# Nanobody design against a winged helix-turn-helix domain from Pseudonocardiaceae

The target is a winged helix-turn-helix domain-containing protein from Pseudonocardiaceae; the sequence used may be one domain of it. Folds of this family commonly bind DNA. All structures and binding outcomes on this page were computed, and none was measured.

Target sequence: MTHTVRVHDRPVPLTRKEFELLTLLACHPGDVVGRRQILRQVWDDDDLTRSRTIDTHVNSLRRKLGSSDWVVTVRGVGFRLAEI

The binder is a nanobody, and both chains are numbered sequentially from their first residue.

Starting binder sequence: QVQLQESGGGLVQAGGSLRLSCAASGSIFRIISMGWYRQAPGKEREFVATIIRSGLIIYADSVKGRFTISRDNAKNTVYLQMNSLKPEDTAVYYCAVAARSPSDSGRAKRYWGQGTQVTVSS

In silico complex, binder last:
């Protein structure tokens, strides 16, 4: 099943994991969501040695949403949705 | 603060429609996002839809295609148009707003409305 979000009026199809990641960040607007929490809630995993999967999905989200500004990396901690 | 007032809930037959409104007021510098959550009896509060300041709109899978979120920036008001309602949509619907106040130099704060009951009968 394709999960679609909208950027302004443009529909953007996402994979399930991309959608779950984006939705998690959007549920904590303005807050940094840590890598352990992301792994646990999106991948049902708490092994930080596997956190590179998050980076792959963040990169895909940035590309699909059309800007690197949507998802902000907070080095050593996690990610947040931009406040722009 | 920021005060939120929801309206538009009620009783409707399955297949019917309702439109919820939530107006934000008080000391507001910047609204980051406005959205809707719901809580059915005996369940945890769940995400329904959000609209983010930059134009990103996200829906939960359970309401996609049936619900439409929109906002009126001049009135600081978010709407949820709910079509093709099902008994499973019965819940208290809560408005959620992330906003900065003029005195807030930190991260945005999340504010919740008091909730409005939506009951969908078969």
């Amino acid at each position: 099943m394709t999960h679609t979000v909208r950027v302004h009026d443009r529909p953007v199809p996402l994979t399930r994991k991309e959608f779950e990641l984006l939705t998690l960040l959007a549920c904590h607007p303005g807050d940094v969501v840590g890598r352990r929490q992301i792994l646990r809630q999106v991948w049902d995993d708490d092994d930080l040695t596997r956190s590179r999967t998050i980076d792959t999905h963040v990169n895909s989200l940035r590309r699909k949403l059309g800007s690197s500004d949507w998802v902000v990396t907070v080095r050593g901690v996690g990610f947040r949705l931009a406040e722009i | 603060q920021v005060q939120l007032q929801e309206s538009g809930g009620g009783l409707v037959q399955a297949g019917g429609s309702l439109r919820l409104s939530c107006a934000a007021s008080g000391s507001i510098f910047r609204i980051i996002s406005m959205g809707w959550y719901r809580q059915a009896p005996g369940k945890e509060r769940e995400f329904v839809a959000t609209i983010i300041r930059s134009g990103l709109i996200i829906y939960a899978d359970s309401v996609k295609g049936r619900f439409t979120i929109s906002r009126d920036n001049a009135k600081n008001t978010v709407y949820l148009q709910m079509n093709s309602l099902k008994p499973e949509d019965t819940a208290v619907y809560y408005c959620a707003v992330a906003a900065r106040s003029p005195s807030d130099s930190g991260r945005a704060k999340r504010y919740w409305g008091q909730g409005t009951q939506v009951t969908v009968s078969s």

The site combines the target's N-terminal strand (H3 to V7), a helix face (F19, L22, T23, A26, C27), the loop at P29 to D31, W70, and the C-terminal stretch from L81 to I84. It is largely greasy, with an acidic spot at E83. In the starting model, the binder's CDR2 ran along the strand through backbone H-bonds, L56 and I58 packed on the hydrophobic patch, and R100 in CDR3 formed a salt bridge with E83.

Each round below was compared with the baseline, meaning the best design up to that point.

## 1. G55L and I58Y

Both edits were in CDR2. G55 shared a backbone-backbone H-bond with the target's H8, and I58 packed on V5, F19 and L22. Here was the takeaway for G55L with I58Y: predicted binding deteriorated badly, and the baseline stayed. Neither new residue could be placed with confidence against the target. Both side chains are larger than the ones they replaced, so crowding is a plausible cause, but the pair can't be separated.

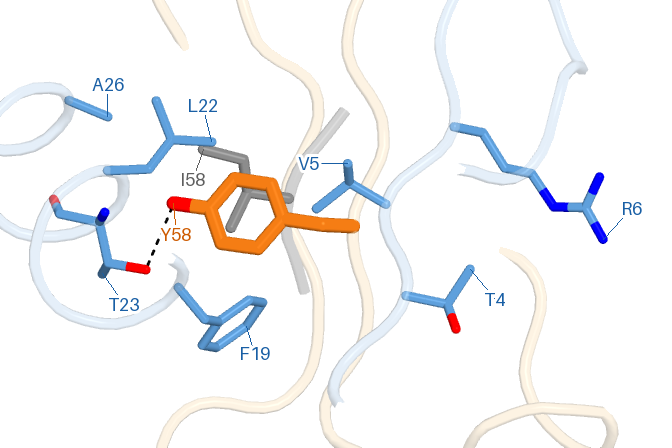
I58Y, with the old side chain in gray, the new one in orange, and target residues including V5, F19 and L22 in blue. Here and below, any dashes link polar atoms that lie close in one sampled model; the text counts only contacts that most of the models share.

## 2. T50I and I52V

In CDR2, T50 made only slight contact with the target's A26, while I52 packed on L81. With T50I and I52V in place, the binder appeared to outbind the baseline in the prediction, so it became the new baseline. I50 still only grazed A26, V52 kept L81, and S54 now packed on I84. Isoleucine is more hydrophobic than threonine, which may suit the greasy surroundings, though the two edits were not tested apart.

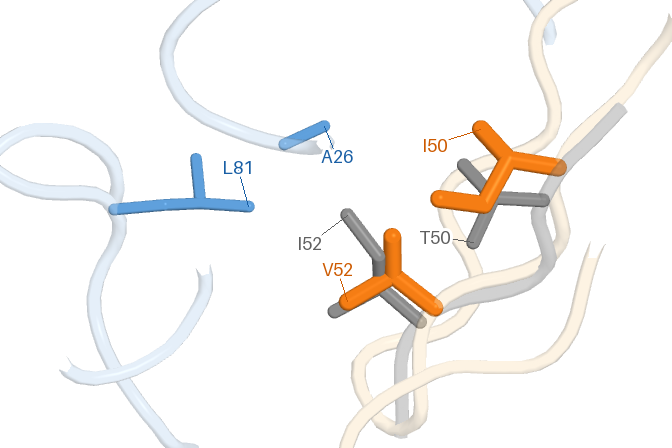
T50I and I52V near the target's A26 and L81.

## 3. L56A and I57P

L56 in CDR2 packed on the target's V5, L22 and W70. Its neighbor I57 shared a backbone-backbone H-bond with R6. Two changes were made to the binder here, L56A and I57P, and the predicted outcome for binding was a steep decline. The baseline stayed. Neither new residue had a reliable position in the model. Alanine is much smaller than leucine, and proline lacks a backbone N-H, so either edit could have done the damage.

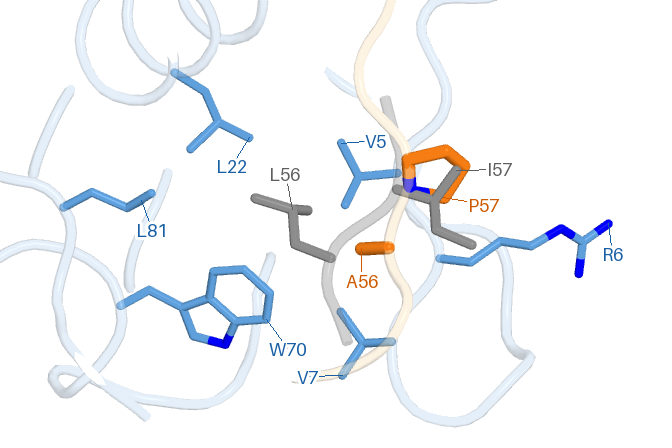
L56A and I57P beside target residues including V5, R6, L22 and W70.

## 4. R53T and L56I

R53 in CDR2 just brushed the target's I84, and L56 packed on V5, L22 and W70. With R53T and L56I, this binder was predicted to grip the target about the same, and the baseline was kept. T53 had no lasting contact. I56 held W70 but lost V5 and L22, while the binder's I58 gained packing on T23. That gain may have offset the loss.

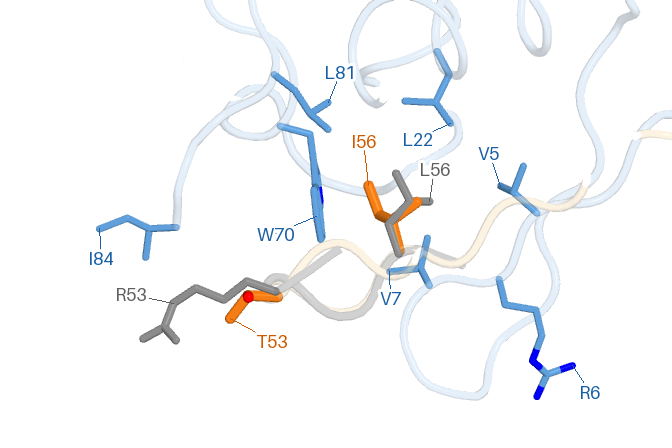
R53T and L56I near target residues including V5, L22, W70 and I84.

## 5. I32L and Y59F

I32 in CDR1 packed on the target's P29 and E83, and Y59 in CDR2 lightly touched F19. Binding to the target was what was examined for the I32L and Y59F variant, and the predicted result was a gain over the baseline. This design became the new baseline. L32 and F59 kept the same contacts as their predecessors, and S54 lost its packing on I84. The contacts therefore don't explain the gain, nor which edit brought it.

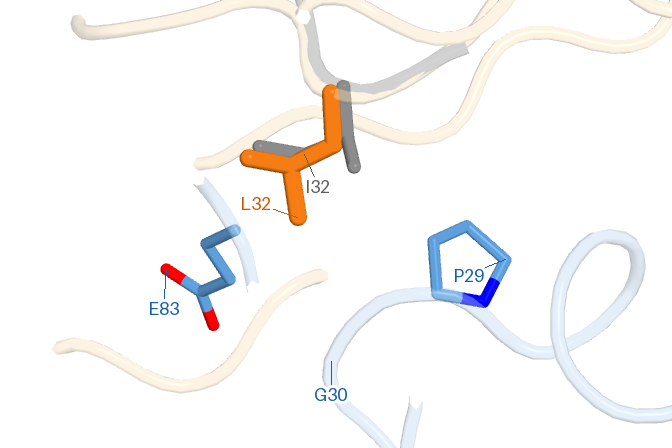
I32L beside the target's P29, G30 and E83.

## 6. L32Y and G55A

L32 packed on the target's P29 and E83, and G55 held its backbone pairing with H8. The takeaway for L32Y with G55A: binding was predicted to weaken, and the baseline stayed. Y32 packed on E83 and I84 but not P29. A55 kept the H8 pairing and added packing on H8 and W70, yet the binder's S54 lost both its backbone H-bond to H8 and its packing on W70. The added methyl at 55 may have disturbed S54, though L32Y could equally have contributed.

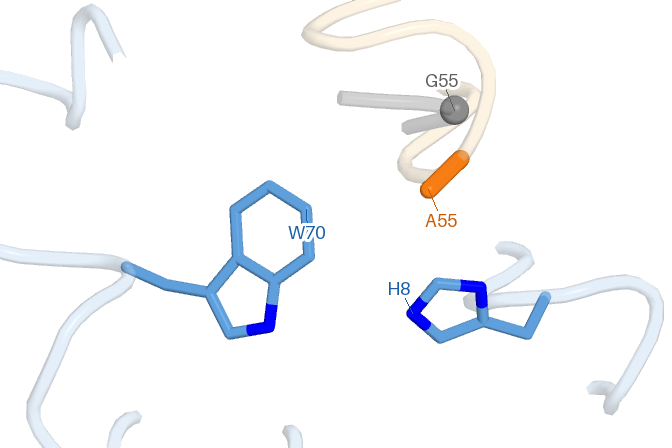
G55A beside the target's H8 and W70.

## 7. I50W and L56I

I50 lightly touched the target's A26 and C27, and L56 packed on V5, L22 and W70. With I50W and L56I in place, the binder appeared to underperform the baseline by a wide margin, again in prediction only. The baseline was kept. W50 packed on A26 and its side chain H-bonded to that residue's backbone, while I56 packed on L65 and W70 but lost V5 and L22. L56I had been tolerated alongside R53T, so the bulk of tryptophan is the likelier problem, though this wasn't isolated.

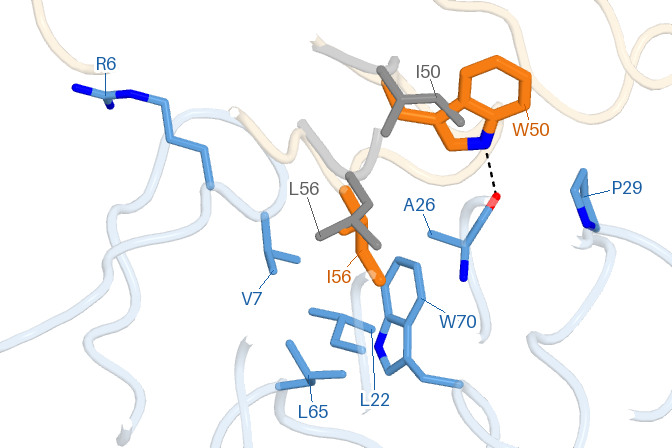
I50W and L56I near target residues including L22, A26, L65 and W70.

## 8. I57L

I57 in CDR2 shared a backbone-backbone H-bond with the target's R6. A single change was made to the binder, I57L, and the predicted outcome for binding was a decline. The baseline stayed. L57 kept the same H-bond, so the listed contacts don't account for the loss. The side chain's shape seems to matter here in some way the contacts don't show.

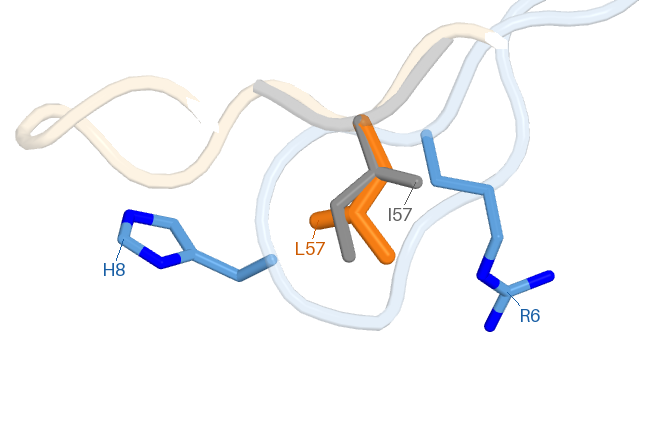
I57L beside the target's R6 and H8.

## 9. R107H and R110Q

Both edits were in CDR3. R107 came only marginally close to the target's D31, and the side chain of R110 H-bonded to the backbone of C27. With R107H and R110Q, this binder was predicted to grip the target about the same, and the baseline was kept. H107 made no steady contact, and Q110 traded its H-bond for a light touch on P29. That H-bond probably added little to the predicted binding.

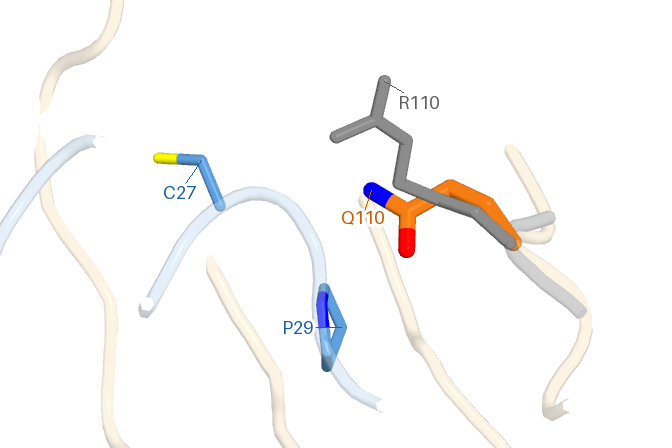
R110Q beside the target's C27 and P29.

## 10. I50Q and L56W

I50 sat lightly against the target's A26 and C27, and L56 packed on V5, L22 and W70. Binding to the target was examined for the I50Q and L56W variant, and the predicted result was a large loss relative to the baseline, which stayed. Neither new side chain settled into a trustworthy position. Polar glutamine suits a greasy area poorly and tryptophan is much bulkier than leucine, but the blame can't be divided.

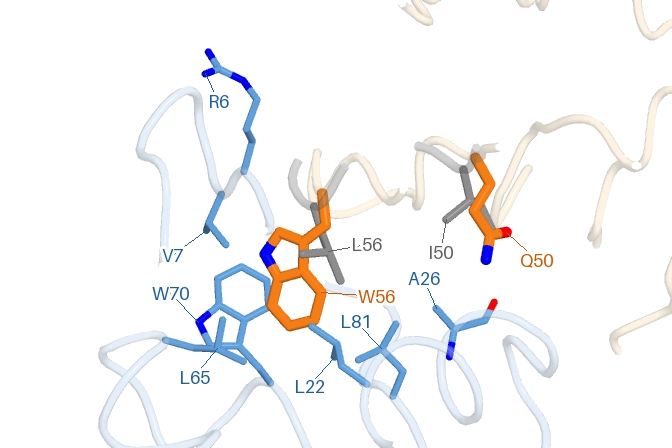
I50Q and L56W near target residues including L22, A26, W70 and L81.

## 11. R100Y

R100 in CDR3 formed a salt bridge with the target's E83. The takeaway for R100Y was that predicted binding deteriorated, so the baseline stayed. Y100 still packed on E83 and H-bonded to it. Tyrosine carries no positive charge, however, and losing the charge pairing with an acidic residue is the likely reason.

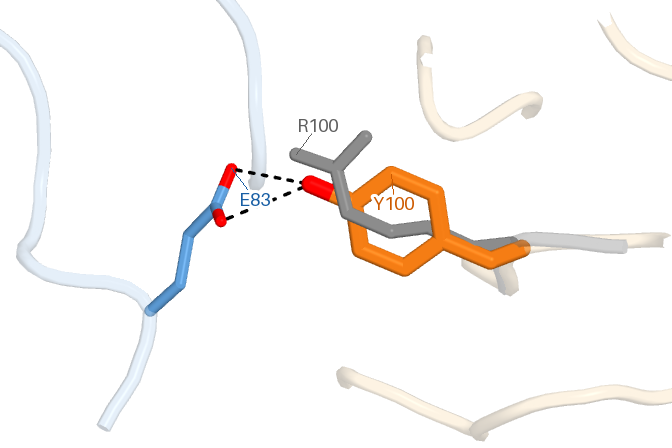
R100Y beside the target's E83.

## 12. R107K

R107 in CDR3 made only a slight contact with the target's D31. With R107K in place, the binder appeared to match the baseline in the prediction, and the baseline was kept. K107 had no steady contact, while S54 gained packing on I84. The edit preserved the positive charge and gave up very little contact, which fits the flat result.

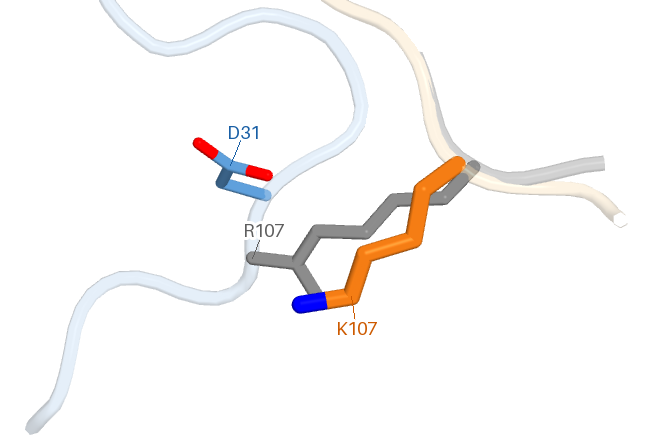
R107K beside the target's D31.

## 13. L32W

L32 in CDR1 packed on the target's P29 and E83. The binder was changed by L32W alone, and the predicted outcome for binding was a decline. The baseline stayed. W32 packed on P29, L81, A82 and E83, and the binder's Y37 gained packing on C27. More contact did not mean better binding here; tryptophan may simply have been too large for the spot.

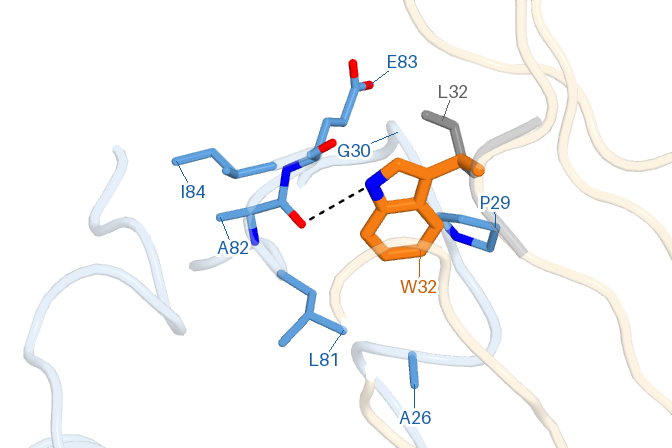
L32W near target residues including P29, L81, A82 and E83.

## 14. S33G

S33 in CDR1 lightly touched the target's A26 and P29. With S33G, this binder was predicted to grip the target better, and it became the new baseline. G33 made no steady contact with the target. Removing a small polar side chain beside A26 and P29 may have eased the fit, but the contacts alone don't show why.

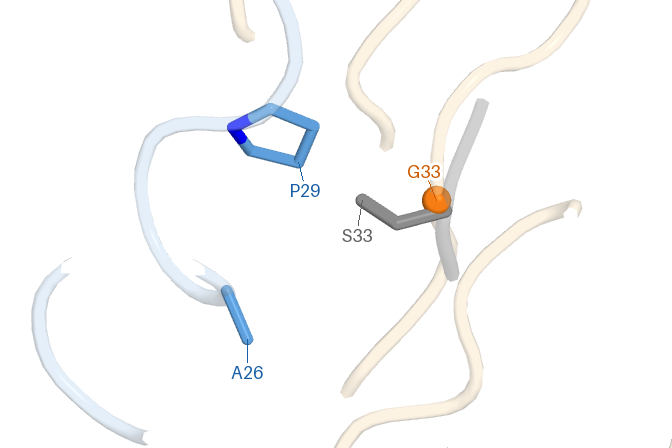
S33G beside the target's A26 and P29.

## 15. I50F and R53H

I50 now packed on the target's A26, and R53 lightly touched E83 and I84. Binding to the target was examined for the I50F and R53H variant, and the predicted result was a large loss relative to the baseline, which was kept. F50 packed on A26, C27 and P29, and H53 still grazed E83. Elsewhere, S54 lost its backbone H-bond to H8 and I58 lost T23. The larger aromatic ring at 50 may have shifted CDR2, though R53H was not tested separately.

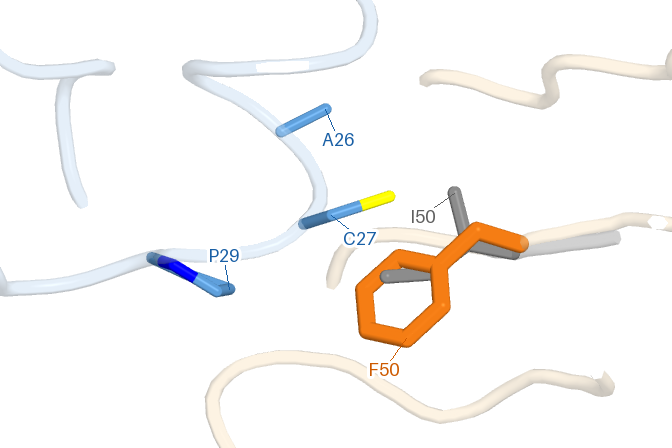
I50F beside the target's A26, C27 and P29.

## 16. L56V

L56 packed on the target's V5, L22, W70 and L81. The takeaway for L56V: binding was predicted to weaken, and the baseline stayed. V56 kept only W70, and the binder's V52 moved its packing from L81 to A26. Valine is smaller than leucine and probably filled the hydrophobic patch less well.

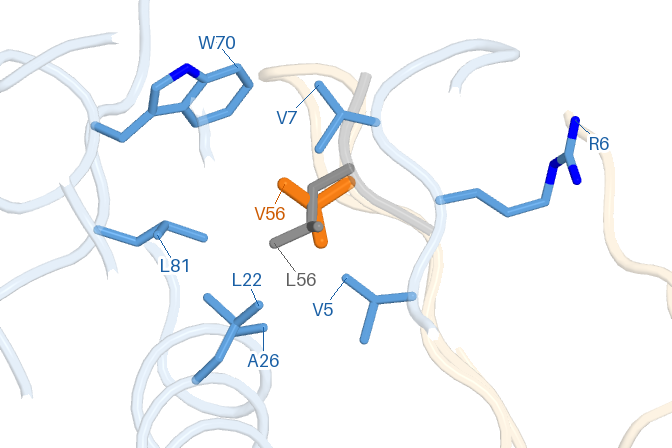
L56V near target residues including V5, L22, W70 and L81.

## Final design

The best design overall was the one from round 14, carrying I32L, S33G, T50I, I52V and Y59F. It was predicted to bind far better than the starting design, with a confidently modelled interface.

Final binder sequence: QVQLQESGGGLVQAGGSLRLSCAASGSIFRILGMGWYRQAPGKEREFVAIIVRSGLIIFADSVKGRFTISRDNAKNTVYLQMNSLKPEDTAVYYCAVAARSPSDSGRAKRYWGQGTQVTVSS

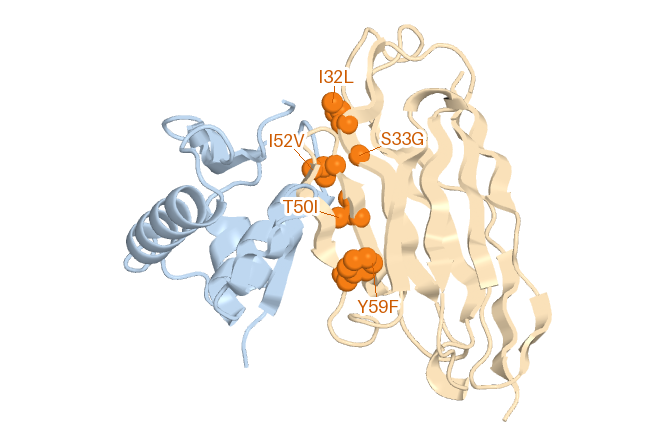
The whole final complex, with the target in pale blue, the binder in pale orange, and the side chains that differ from the start as orange spheres.

## What this target wants from a binder

The predictions favor a snug, hydrophobic CDR2 laid along the target's N-terminal strand. Position 56 carries much of this: leucine reached V5, L22, W70 and L81, and valine alone was worse. Isoleucine was neutral beside R53T, while alanine and tryptophan appeared only in pairs that failed badly. I58 packs on the same patch, and its one replacement, tyrosine, came paired with G55L.

Position 50, facing A26, favors isoleucine. Tryptophan, phenylalanine and glutamine all coincided with large predicted losses, though always with a second edit. At 57, isoleucine was preferred over leucine even with the R6 H-bond intact. Glycine at 55 looks safest, since alanine and leucine both appeared in weaker pairs.

In CDR1, a medium-sized leucine at 32 suits the spot by P29 and E83 better than tryptophan, and glycine is favored at 33. In CDR3, a positive charge at 100 answers E83, and tyrosine's H-bond was no substitute. Positions 107 and 110 look forgiving: R107K changed little, as did R107H with R110Q.

What to avoid, on these predictions, is extra bulk in the tight spots at 32 and probably 50, lost packing at 56, and judging an edit by its number of contacts alone.